# Changing a minibinder against a Leptospira RecJ OB domain-containing protein

Target, a RecJ OB domain-containing protein from Leptospira: MEQIESLISLKPEELNPNIFQELSIFEPFGHENPIPLYSIKNAKIYHTKPMTDGKHVRFRILGAPESIQCLIWNRGKDFLELISKAVSLDLWGSLEESTFRSKTSLQFVVNYFQESEN

Starting binder: SSEEEARLERMIRILAILIRNLQRDVDELEEEEEEDEDDEEARRRGRERRARKIAWIDKVANHFAGDADNPEMGALLRRLARLRRRLLQ

All structures and binding outcomes here are computed predictions, not measurements.

## Mutant 1

Q: In the binder's first helix, Ile14 rests against the target's Ile8, Leu23 and Phe26. What does I14A do?

A: Predicted affinity is about the same, so the starting sequence stays the working design. Ala14 reaches only Phe26, and binder Ile17 loses target Ile8. A new contact between binder Arg7 and target Glu22 may partly compensate.

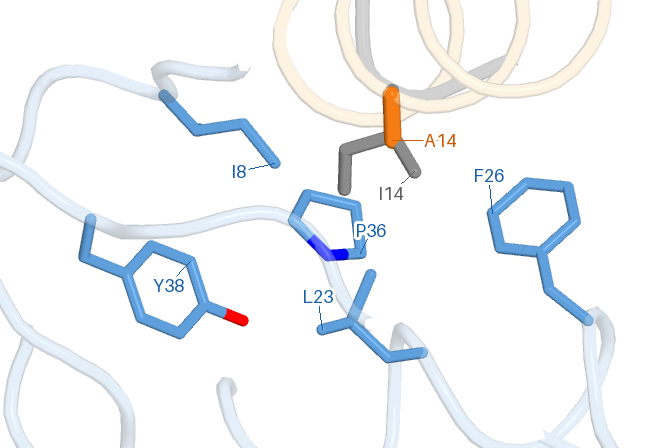
I14A beside target Ile8, Leu23 and Phe26, with the old side chain gray, the new one orange and target residues blue. In every panel, a dashed line is a polar contact in that particular model; some don't hold up in repeat predictions, and the text doesn't count them.

## Mutant 2

Q: Trp56, in the binder's second helix, lies against target Phe26 and hydrogen-bonds to its backbone. How does W56N fare?

A: It is predicted to bind far worse. Asn56 only grazes target Glu27, and binder Ile14 loses target Leu23. The large indole ring probably matters because it supplies both a nonpolar face and a hydrogen-bond donor.

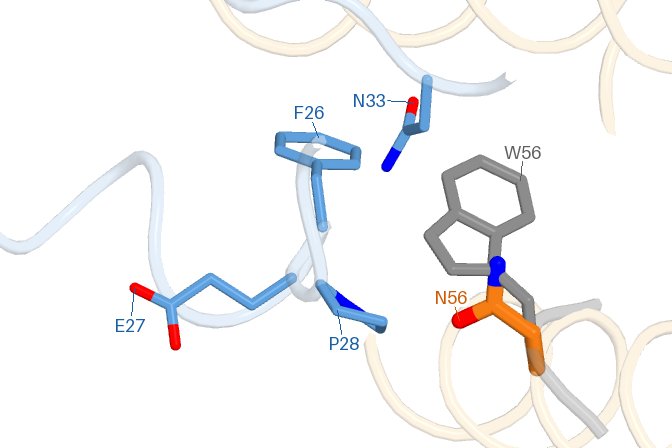
W56N with target Phe26, Glu27, Pro28 and Asn33.

## Mutant 3

Q: Binder Ile14 and Ile17 both touch target Ile8, while Arg49 forms a salt bridge with target Glu32. What comes of I14L/I17M/R49A?

A: The predicted effect is neutral. Leu14 keeps the old contacts and adds target Pro36, Met17 shifts to target Leu7 and Pro36, and Ala49 gives up the bridge. Gains and losses may cancel, or each may be minor.

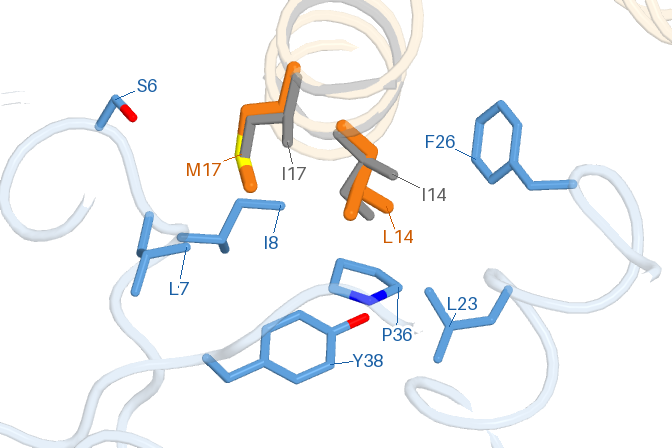
I14L/I17M near target Leu7, Ile8, Leu23, Phe26 and Pro36.

## Mutant 4

Q: Arg13, in the binder's first helix, has no lasting contact with the target. Does R13G matter?

A: Predicted affinity increases, and this mutant becomes the working design. Gly13 only brushes target Ile8, which does not explain the gain. Removing a long, charged side chain may let the helix settle closer to that nonpolar residue.

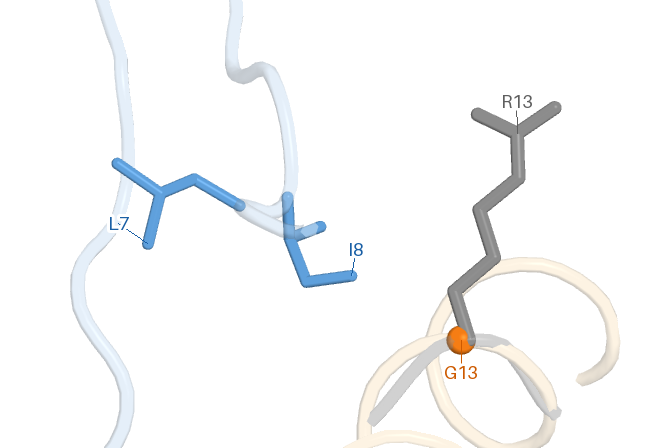
R13G beside target Leu7 and Ile8.

## Mutant 5

Q: Binder Arg10 forms salt bridges with target Glu14 and Glu22, Lys53 pairs with target Glu32, and Ile14 sits among nonpolar residues. What about R10Q/I14F/K53Y?

A: It comes out far behind in the prediction. Gln10 and Tyr53 cannot form those bridges. Phe14 keeps its neighbors and adds target Pro36, but binder Met11 slips from target Phe26 to Leu23. Lost charge pairing or crowding could be responsible, and no single change can be blamed.

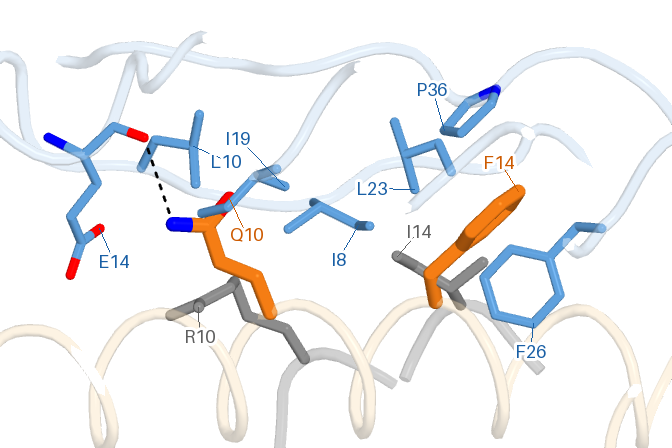
R10Q/I14F among target Ile8, Glu14, Ile19, Leu23 and Phe26.

## Mutant 6

Q: Binder Gly13 skims target Ile8, Arg20 hydrogen-bonds to target Ser6, and Glu31 has no stable partner on the target. How does G13A/R20N/E31R compare?

A: The model finds little difference. Ala13 lightly touches target Leu7 and Ile8, while Asn20 and Arg31 make no lasting contact. Position 13 seems to have room for a methyl group, and the Ser6 bond looks dispensable.

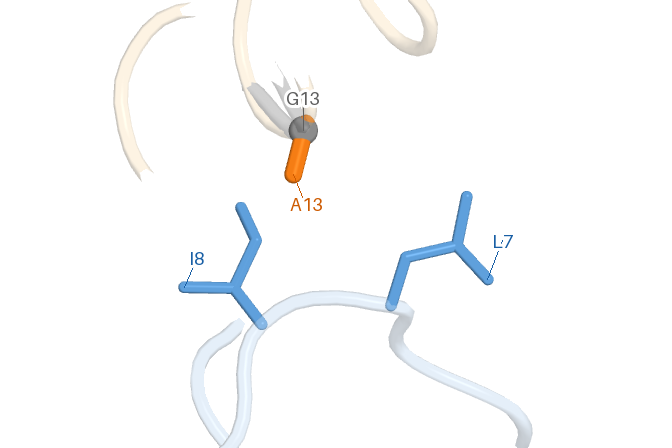
G13A next to target Leu7 and Ile8.

## Mutant 7

Q: What does E31R do alone, reversing a binder charge that lies away from the interface?

A: Predicted affinity holds steady. Arg31 also stays clear of the target, which likely explains why the charge matters little. Binder Arg20 loses its bond to target Ser6 at no evident cost.

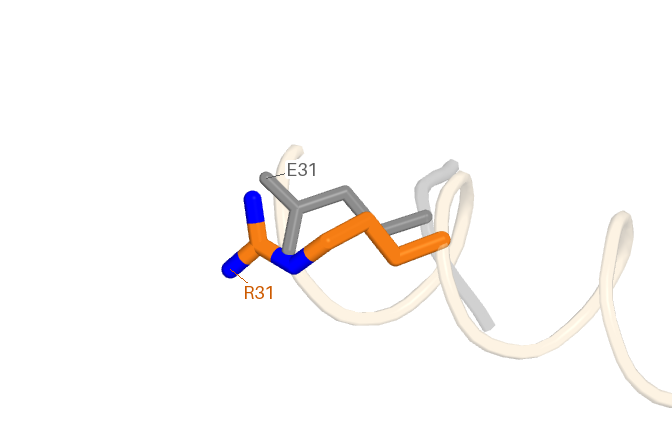
E31R, with no target residue near enough to draw.

## Mutant 8

Q: Binder Met11 lies against target Glu22 and Phe26, while Arg49 and Lys53 pair with target Glu32. What follows from M11Q/R49L/K53R?

A: It comes out level in the prediction. Gln11 keeps both neighbors and hydrogen-bonds to the Glu22 backbone. The bridges to Glu32 from binder positions 49, 52 and 53 all disappear, suggesting that they contribute little or that the new bond offsets them.

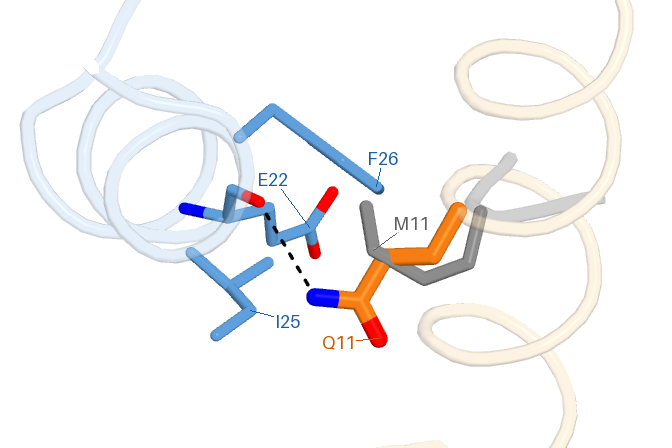
M11Q with target Glu22, Ile25 and Phe26.

## Mutant 9

Q: Binder Leu15 is among the nonpolar residues around target Phe26. What is the effect of L15W?

A: The predicted effect is strongly negative. Trp15 still touches Phe26, and binder Arg20 loses a bond to target Ser6 that seemed expendable before. The contacts do not explain the drop, though the bulky ring may disturb how the binder's helices fit together.

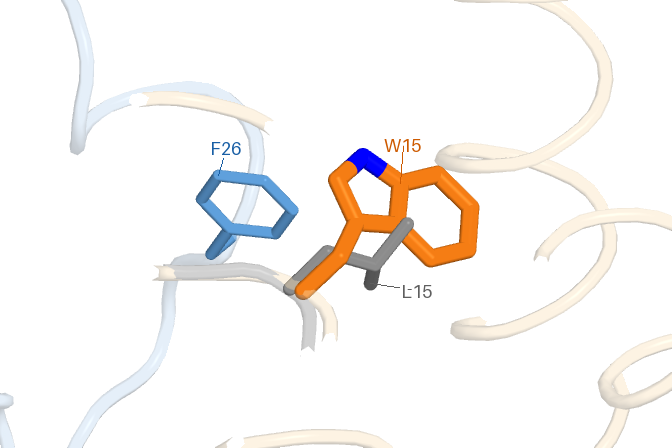
L15W beside target Phe26.

## Mutant 10

Q: Lys53, in the binder's second helix, forms a salt bridge with target Glu32. How does K53H do?

A: It is predicted to bind about as well. His53 leans on Glu32 without a bridge, binder Asp25 and Arg49 also settle against it, and binder Asn21 meets target Pro34. A full positive charge appears unnecessary at 53.

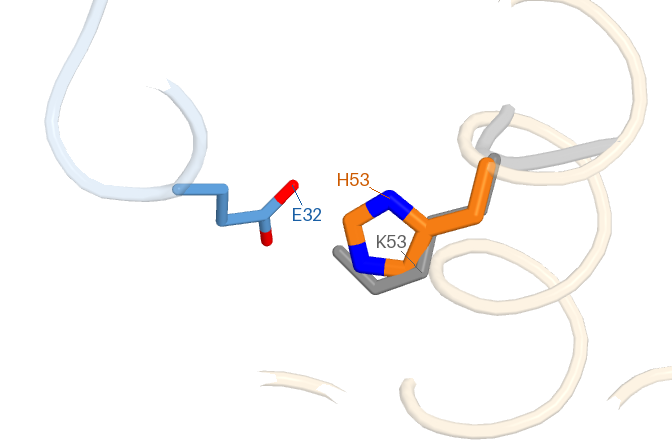
K53H beside target Glu32.

## Mutant 11

Q: Binder Arg7 forms a salt bridge with target Glu22, Ile17 touches target Ser6 and Ile8, and Leu29 has no steady contact. What does R7K/I17F/L29I bring?

A: It comes out ahead in the prediction and becomes the working design. Lys7 touches Glu22 without the bridge, and Ile29 stays off the target. Phe17 lies against target Pro34 and Pro36, while binder Ile14 gains Pro36 and Asn21 gains Pro34. Aromatic rings pair well with prolines, making Phe17 a plausible cause, but it is not tested alone.

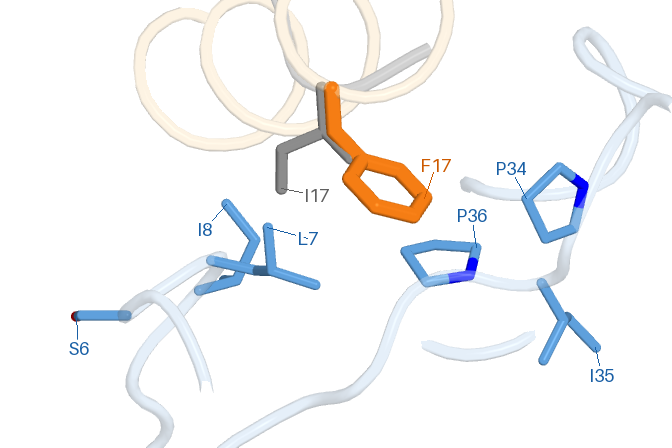
I17F near target Ser6, Ile8, Pro34 and Pro36.

## Mutant 12

Q: Binder Phe17 covers those prolines, Arg20 grazes target Glu5 and Leu7, and Asp25 sits near the like-charged target Glu32. What happens with F17Y/R20E/D25N?

A: Predicted affinity hardly moves. Tyr17 keeps the proline contacts, Glu20 has no steady partner, and Asn25 hydrogen-bonds to the Glu32 backbone. Either ring seems to suit position 17, and removing the like charge brings no visible gain in this combination.

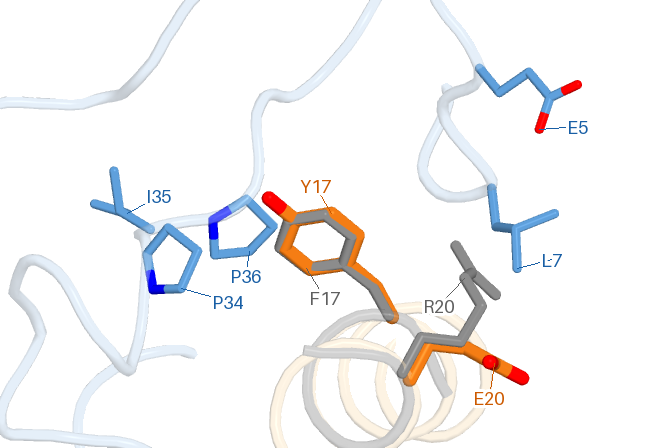
F17Y/R20E with target Glu5, Leu7, Pro34 and Pro36.

## Mutant 13

Q: Binder Ile14 now contacts target Ile8, Leu23, Phe26 and Pro36. How does I14Q fare?

A: By the model, it is much less likely to bind. Gln14 keeps these neighbors and even hydrogen-bonds to target Tyr38, while binder Trp56 loses target Asn33. Since alanine is tolerated in an earlier design, the likely problem is the cost of burying a polar amide in a nonpolar pocket.

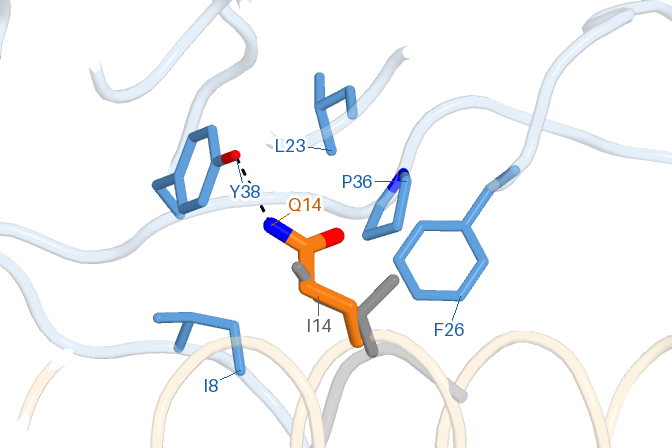
I14Q among target Ile8, Leu23, Phe26, Pro36 and Tyr38.

## Mutant 14

Q: Binder Arg49 rests against target Glu32 and forms a salt bridge with it. What does R49Q do?

A: The predicted effect is negligible. Gln49 makes only glancing contact with Glu32, and binder Asp25 no longer sits close to that acid. The bridge may be worth little, as is common where water competes for the charges.

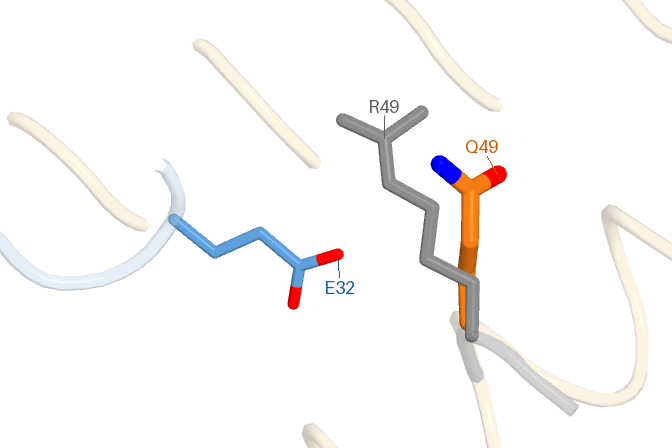
R49Q beside target Glu32.

## Mutant 15

Q: Leu18, in the binder's first helix, presses against target Phe26. What is the result of L18R?

A: Predicted affinity decreases. Arg18 leaves Phe26 and hydrogen-bonds to target Asn33. Binder Ile14, Asn21 and Trp56 lose target Leu23, Pro34 and Asn33, respectively. The new bond apparently cannot replace a close nonpolar fit.

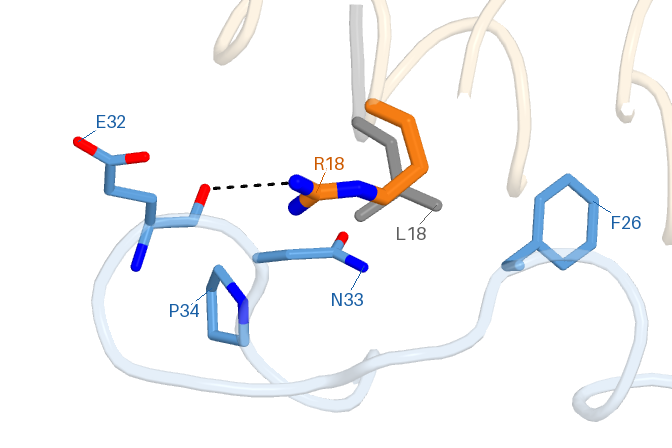
L18R with target Phe26, Glu32, Asn33 and Pro34.

## Mutant 16

Q: Binder Lys7 touches target Glu22, Leu18 meets target Phe26, and Arg49 pairs with target Glu32. How does K7N/L18I/R49N compare?

A: It is predicted to bind worse. Both asparagines hardly reach their glutamates. Ile18 retains Phe26, but other binder residues lose target Asn33, Pro34 and Pro36. Other replacements at 49 are tolerated, so isoleucine's different branching or the shorter Asn7 is the likelier cause, though neither is isolated.

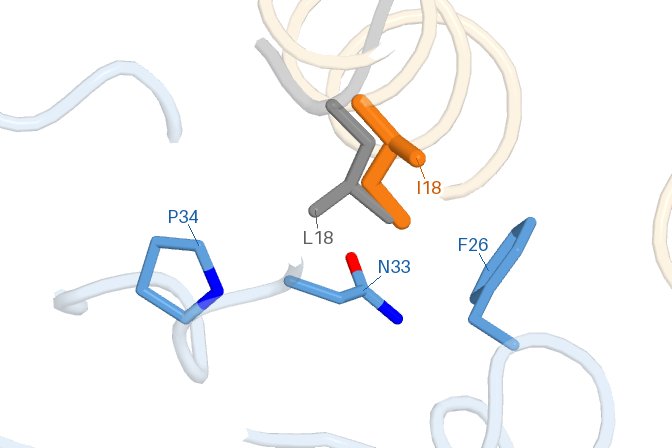
L18I near target Phe26, Asn33 and Pro34.

## Mutant 17

Q: Binder Asp25 lies near target Glu32, and both are negative. What does D25E do?

A: The prediction is essentially unchanged. Glu25 touches Glu32 with the like charges still close, and binder Asn21 gains a hydrogen bond to the Glu32 backbone. This spot seems tolerant of charge.

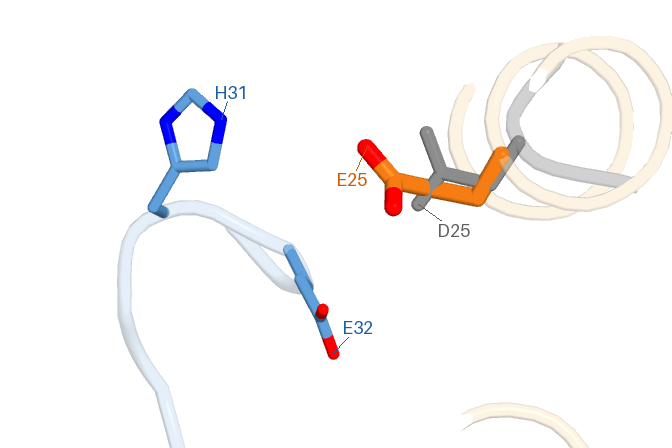
D25E beside target His31 and Glu32.

## What the target wants

The best design is mutant 11, which carries R7K/R13G/I17F/L29I and is predicted to bind far better than the start, with a confidently modelled interface.

Final binder: SSEEEAKLERMIGILAFLIRNLQRDVDEIEEEEEEDEDDEEARRRGRERRARKIAWIDKVANHFAGDADNPEMGALLRRLARLRRRLLQ

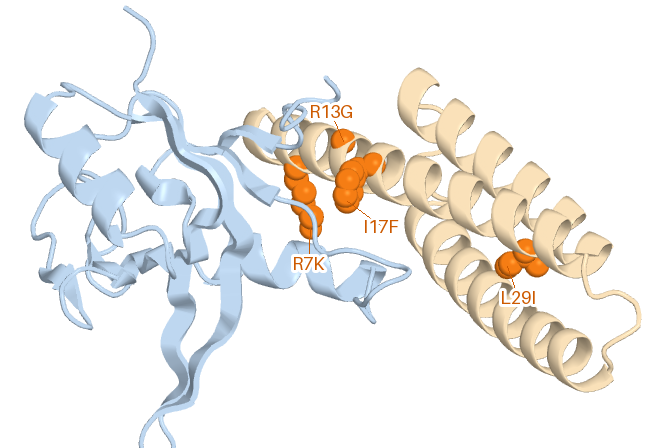
The final complex, with the target pale blue, the binder pale orange and side chains that differ from the start as orange spheres.

The predictions favor a nonpolar cradle around target Phe26, formed by binder Met11, Ile14, Leu15, Leu18, Trp56, Val60 and Phe64. They support tryptophan at 56, leucine at 15 and 18, and an aliphatic residue at 14. Nearby, they favor a very small residue at 13 and, less certainly, an aromatic ring at 17 against target Pro34 and Pro36.

Binder Arg10's bridges to target Glu14 and Glu22 look worth keeping, though they are never tested alone. Lys59 and His63, beside target Ile25, remain untested. Binder positions 25, 49 and 53, facing target Glu32, accept varied side chains.

The changes to avoid, by the model, are a polar residue at 14, a bulky ring at 15, a charge at 18 and a small side chain at 56. A new hydrogen bond does not appear to make up for disturbing the nonpolar center.